Q: How can a binder grip a site where exposed isoleucines and prolines lie among charged side chains? The target is the cytochrome c-type biogenesis protein H Ig-like domain-containing protein from Aquificales, and the binder is a 90-residue minibinder.

Target: MKKLFMALFVLVIGCQSLPPEAYFIDKNQIEGEINIDSSIKDKCSGTLFIIVRKGITPQPLAVKNVTNPKFPYKFSVSPAEVLSEERFKEFEGELILSARISKSGAVVPSEGDCESEAILVKSGDRNIKLTINRVIKQ

Starting binder: HELTPKEIANIFKENLAEAKESVENMKYFSGADDIKLFAIMFTKEGKKQIEAVKNHPDFSEEEYLQFEKDLEQVLKDLKEHVDKVLKKMQ

Predicted structure:
Amino acid sequence: MKKLFMALFVLVIGCQSLPPEAYFIDKNQIEGEINIDSSIKDKCSGTLFIIVRKGITPQPLAVKNVTNPKFPYKFSVSPAEVLSEERFKEFEGELILSARISKSGAVVPSEGDCESEAILVKSGDRNIKLTINRVIKQ
Amino acid sequence: HELTPKEIANIFKENLAEAKESVENMKYFSGADDIKLFAIMFTKEGKKQIEAVKNHPDFSEEEYLQFEKDLEQVLKDLKEHVDKVLKKMQ
């Protein structure tokens, strides 16, 4: 189907400014730091998943994976990490953020993974603090 | 085009169905904390939409009242389902 994002090549016509898509990505990027609680740190190995959920939709909006994380991990997640193109513009306003270290590397949670609590953030937040502080049980 | 109240309500109803299944089966959730926060956000978005439709100059009182009724039922159904699931997890 026809995509509005083909219009990025029209950018060369206009004033010197970010393309609409790039402006939206930059404006709505969230940033912060992820750490691990010292009491569980030696139990937590694997891929770091940074998971963003929006509003009324249970499926994750965006997922960023980090295969070799070093903690404290300075992160950024933006509309560029949105999983489904149709949901690109949902990456704005209030978002639910969480992090998980997956032993298997799978995005689906499993027993033995380490996770943070889920927190409410606003798009554009740059000083988010998130702590991986528990091990998932069955 | 701008979504009508009926279209917005249908979006909420479709997401309610998916949310109930996902919460029941832990499809996208790992525990009580993320389920609770999801339910809070869902409710907040629903109430935000009720207020927006109420204040919208182009929507009739009849459209607003039907929308409010539909959304309040959706929010009630979600809360009841989430409360049941969370109680089983204790």

A: It has to cover nonpolar surface without stranding charges away from water or a partner. Every structure and outcome here is computed, with no binding measured. Each mutant carries one swap in the binder and is compared with the baseline, the best design so far.

Q: Up, down or flat: binding after F38I?

A: Far down, in the prediction. F38, on binder helix 2, rests against target loop residues I56, T57 and P58. With isoleucine there is no reliable pose, suggesting that a branched chain cannot replace the flat ring.

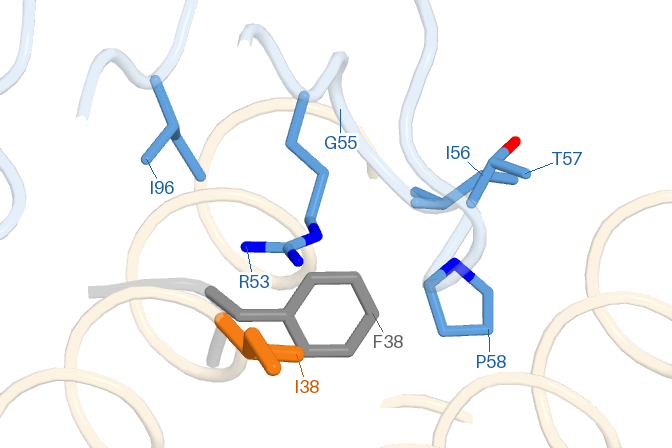
F38I laid onto the baseline pose near target I56, T57 and P58, with the old side chain gray, the new one orange and target residues blue. The close-ups each come from a single predicted structure, whose polar contacts are dashed; the description keeps to bonds found in a majority of the models.

Q: If F38Y is the only difference, does binding stay the same?

A: No, it is predicted to fall sharply, with no convincing complex. The ring survives, so the added hydroxyl may crowd the target loop or be buried without a partner.

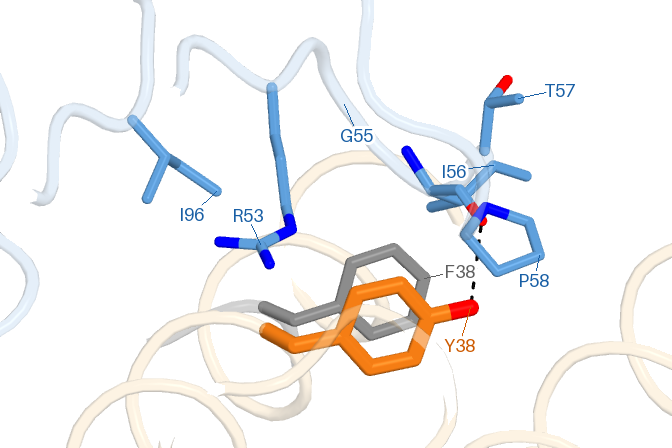
F38Y near target I56, T57 and P58.

Q: How would you describe the impact of M41S?

A: Strongly negative, as modelled. M41, on binder helix 2, lies across target E94, I96 and L120. Small, polar serine probably leaves that patch uncovered, and the docking becomes uncertain.

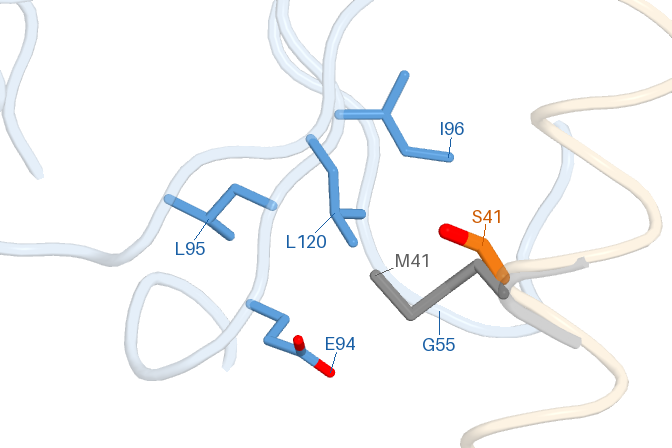
M41S laid onto the baseline pose near target E94, I96 and L120.

Q: What happens to binding in the F38T mutant?

A: It is expected to drop steeply, and no clear pose emerges. Threonine offers the target loop much less nonpolar surface. Together with isoleucine and tyrosine, it points to a need for an unadorned aromatic ring.

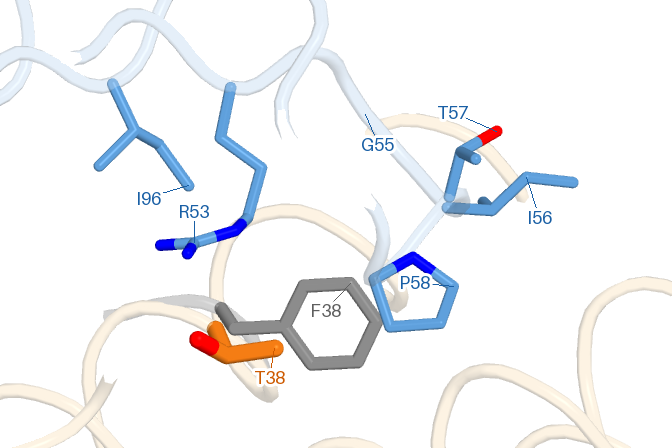
F38T laid onto the baseline pose near target I56, T57 and P58.

Q: Does D33W bind more tightly than the baseline?

A: No, far less tightly by prediction, with no settled placement. D33, on binder helix 2, touches target R134 and forms a salt bridge with it. Tryptophan removes the charge and adds bulk, and either could matter.

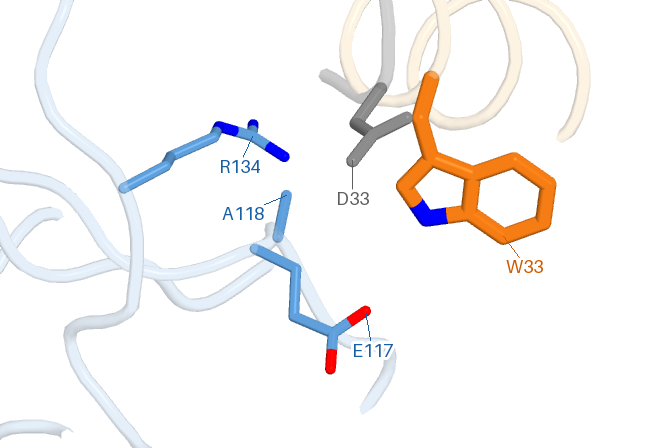
D33W laid onto the baseline pose near target E117 and R134.

Q: Up, down or flat after N15G?

A: Predicted binding goes far down. N15, on binder helix 1, touches target I56 and hydrogen-bonds to T57. Glycine has no side chain and may also loosen the helix, which could explain why the mutant docks unreliably.

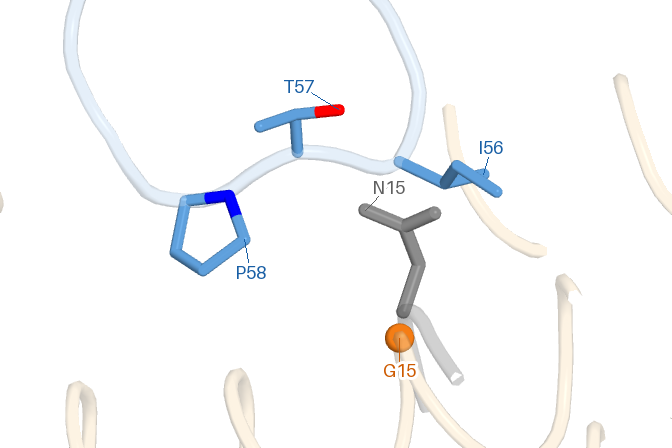
N15G near target I56, T57 and P58.

Q: With F29L alone, does binding hold steady?

A: No, the model has it falling greatly, with the pose in doubt. F29, in a binder loop, lies against target R53 and P58. Aromatic faces suit both arginine and proline, and leucine presumably cannot match that fit.

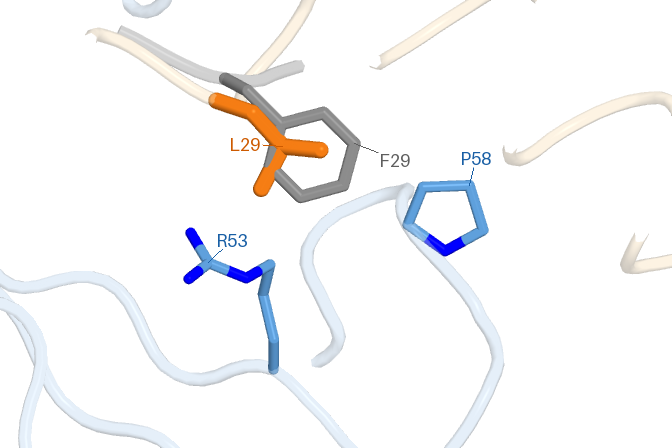
F29L near target R53 and P58.

Q: What is the impact of L37Y?

A: Negative, the prediction says. L37, on binder helix 2, covers target I96, A118 and I119, whereas tyrosine meets I96 and L120. Binder A19 gains contact with target P58, but binder N15 loses its hydrogen bond to target T57, and binder D33 its packing and salt bridge with target R134. The larger ring seems to shift the binder.

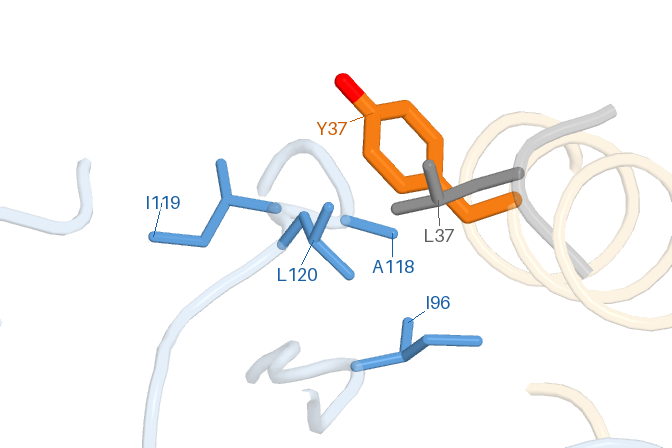
L37Y near target I96, A118, I119 and L120.

Q: What happens with E68K?

A: Predicted binding goes up, and this becomes the baseline. Neither side chain at this position on binder helix 3 touches the target steadily, and binder D33 stops packing against target R134, so the contacts do not explain the gain.

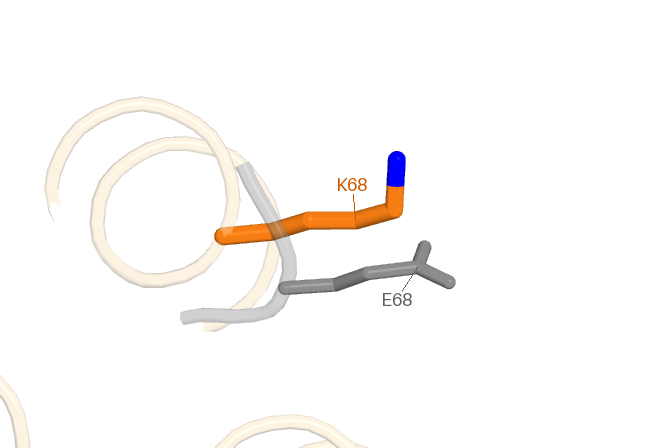
E68K, with no target residue close enough to draw.

Q: Does G31S bind more tightly than this new baseline?

A: No, less tightly, as computed. G31, in the binder loop, has no steady target contact, while serine hydrogen-bonds to target R134. Perhaps losing glycine's backbone freedom costs more than the bond returns.

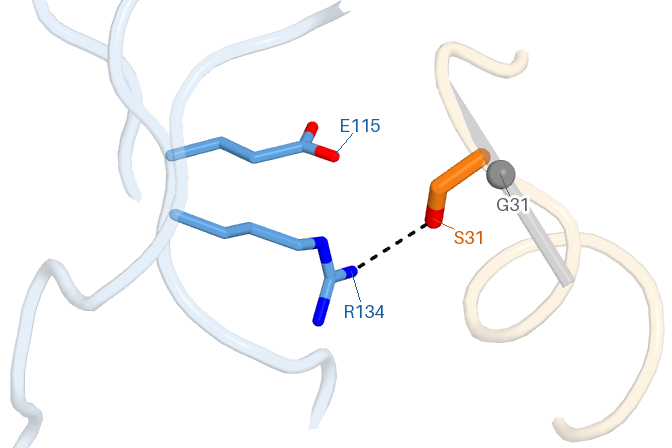
G31S near target E115 and R134.

Q: Up, down or flat for L37G?

A: Far down in the model, without a dependable pose. In this baseline, binder L37 covers target I96, A118, I119 and L120. Glycine probably leaves a gap; since tyrosine also fares worse, a medium-sized nonpolar chain seems to fit.

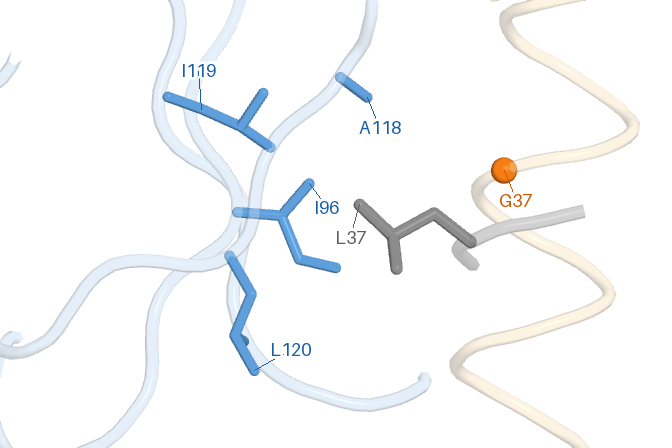
L37G near target I96, A118, I119 and L120.

Q: If D33W is made on the current baseline, is binding unchanged?

A: No, a large decrease is predicted again, with no clear docking. Here binder D33 has no steady salt bridge and merely sits near the like charge of target E117. That makes tryptophan's bulk or nonpolar character the likelier problem.

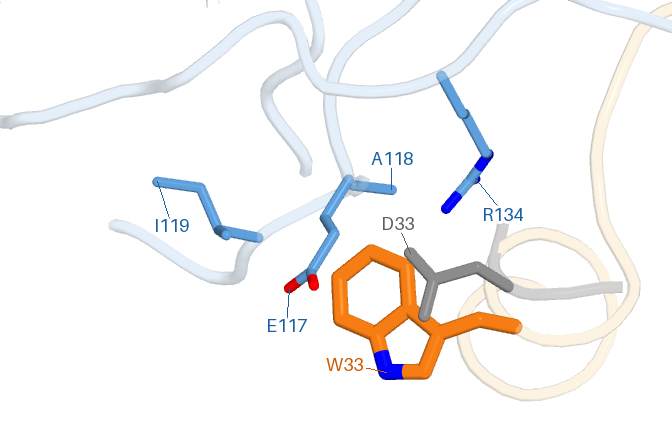
D33W laid onto the baseline pose near target E117, I119 and R134.

Q: How would you describe the effect of Y28M?

A: Strongly negative, by prediction. Y28, in the binder loop, lies along target P58, Q59 and P60, and its backbone hydrogen-bonds to target R53. Methionine keeps all but the P60 contact, suggesting that the ring's broad cover of this stretch matters.

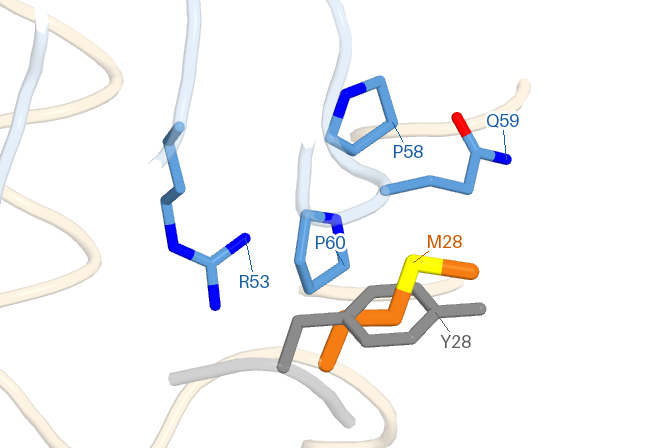
Y28M near target R53, P58, Q59 and P60.

Q: What happens in the K27L mutant?

A: Computed binding falls steeply and the pose becomes uncertain. K27, in the binder loop, has no lasting target contact, so the contacts offer no explanation.

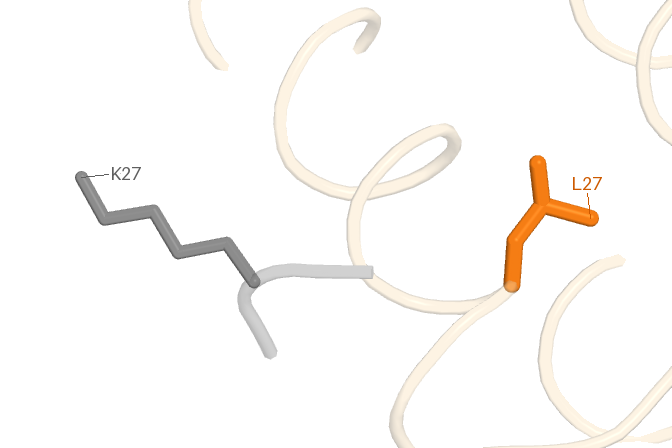
K27L laid onto the baseline pose, with no target residue close enough to draw.

Q: Does A19F bind more tightly than the baseline?

A: Yes, it is predicted to, and it is kept alongside E68K. A19, on binder helix 1, only grazes target P58, whereas phenylalanine settles against it. Binder N15 also gains contact with that proline, and binder M26 with target P109. The ring plausibly fills spare room.

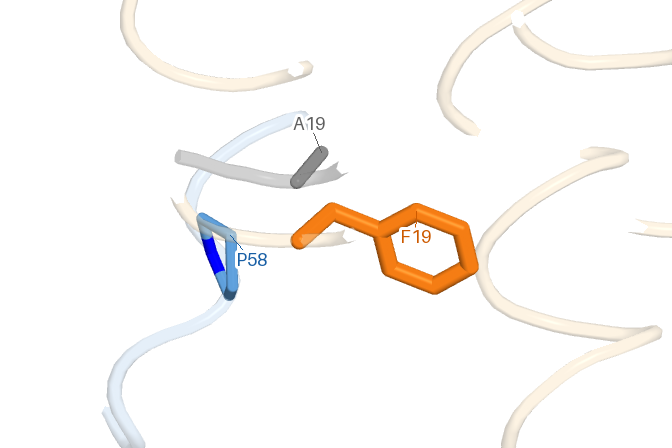
A19F near target P58.

Q: Up, down or flat with K48E?

A: Far down, as modelled, with no trustworthy pose. K48, on binder helix 2, makes no steady target contact. Reversing its charge might bring longer-range repulsion, but the contacts show no cause.

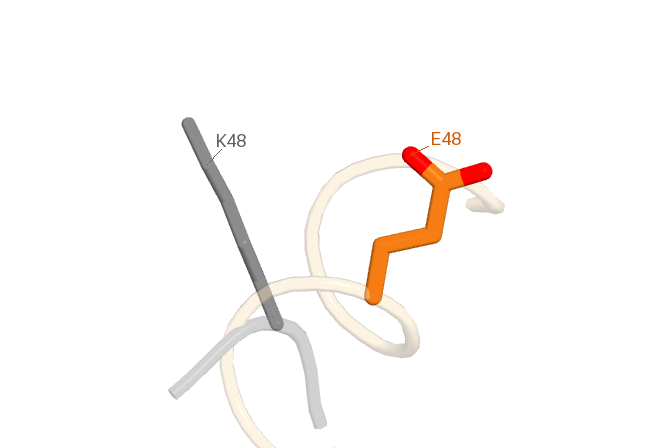
K48E laid onto the baseline pose, with no target residue close enough to draw.

Q: If D34E is the only change, does binding stay the same?

A: No, it is predicted to increase, and the swap joins the baseline. D34, on binder helix 2, sits near the like charge of target E115. Glutamate does too, but also forms a salt bridge with target R53, hydrogen-bonds to S98 and touches A118. One extra methylene apparently brings those partners within reach.

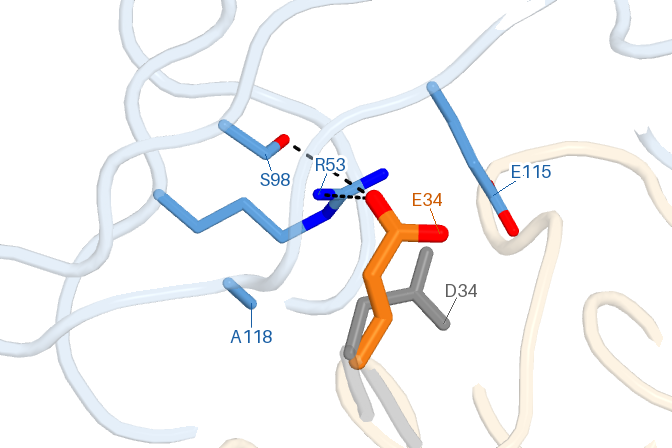
D34E near target R53, S98, E115 and A118.

Q: What impact does A52E have?

A: A strongly negative one in the prediction, leaving the docking unresolved. A52, on binder helix 2, has no regular contact with the target, so the reason is unclear.

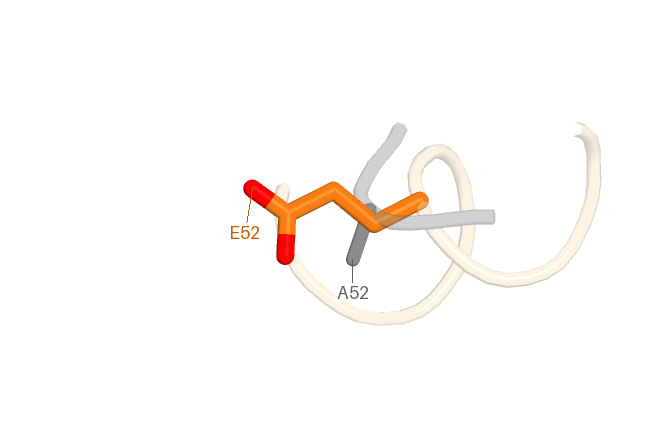
A52E laid onto the baseline pose, with no target residue close enough to draw.

Q: What happens to binding with E45Q?

A: It is expected to go down. E45, on binder helix 2, leans on target I56, and so does glutamine. The charge may matter, but the contacts do not show how.

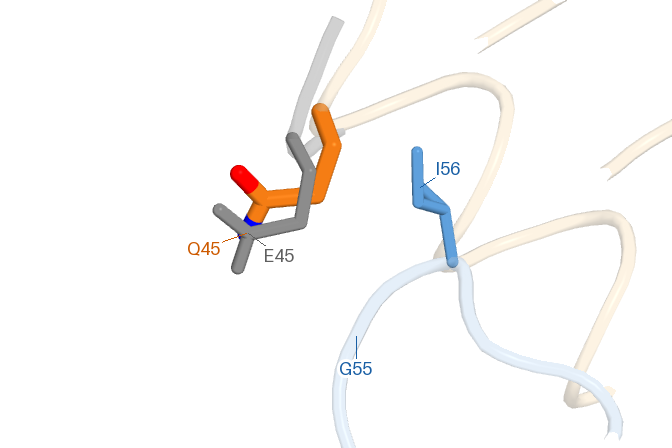
E45Q near target G55 and I56.

Q: Which design comes out best overall?

A: The one carrying E68K, A19F and D34E. It is predicted to bind far better than the start, with a confidently modelled interface.

Its sequence: HELTPKEIANIFKENLAEFKESVENMKYFSGADEIKLFAIMFTKEGKKQIEAVKNHPDFSEEEYLQFKKDLEQVLKDLKEHVDKVLKKMQ

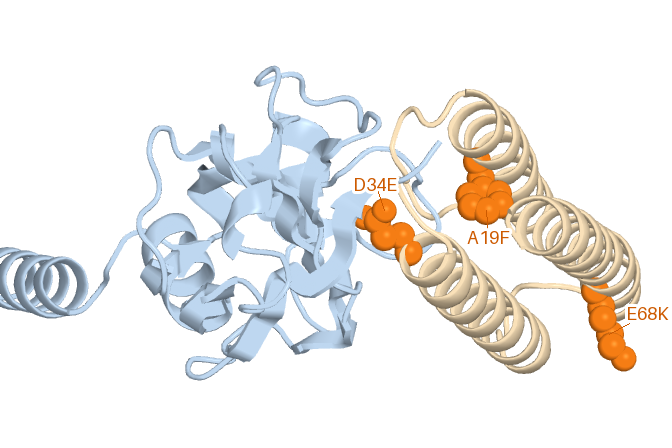
The final complex, with the target pale blue, the binder pale orange and the side chains changed by A19F, D34E and E68K as orange spheres.

Q: So what does this target want from a binder?

A: The predictions favor aromatic cover for the target loop from I56 to P60, supplied by binder F12, F19, Y28, F29, F38 and F42, with N15 alongside. On the target strands around I96, they favor medium-sized nonpolar chains, as in binder L37 and M41. Polar groups do well where they reach a partner: binder E34 with target R53 and S98. Binder K44 also pairs with target E94, and binder S30 with target E115, though neither is tested by a swap.

In the binder, they disfavor replacing the rings at 28 and 29, even adding a hydroxyl at 38, shrinking 15, 37 or 41, and putting bulky rings at 33 or 37. They also favor keeping K27, G31, E45, K48, A52 and K68, for reasons the contacts leave open.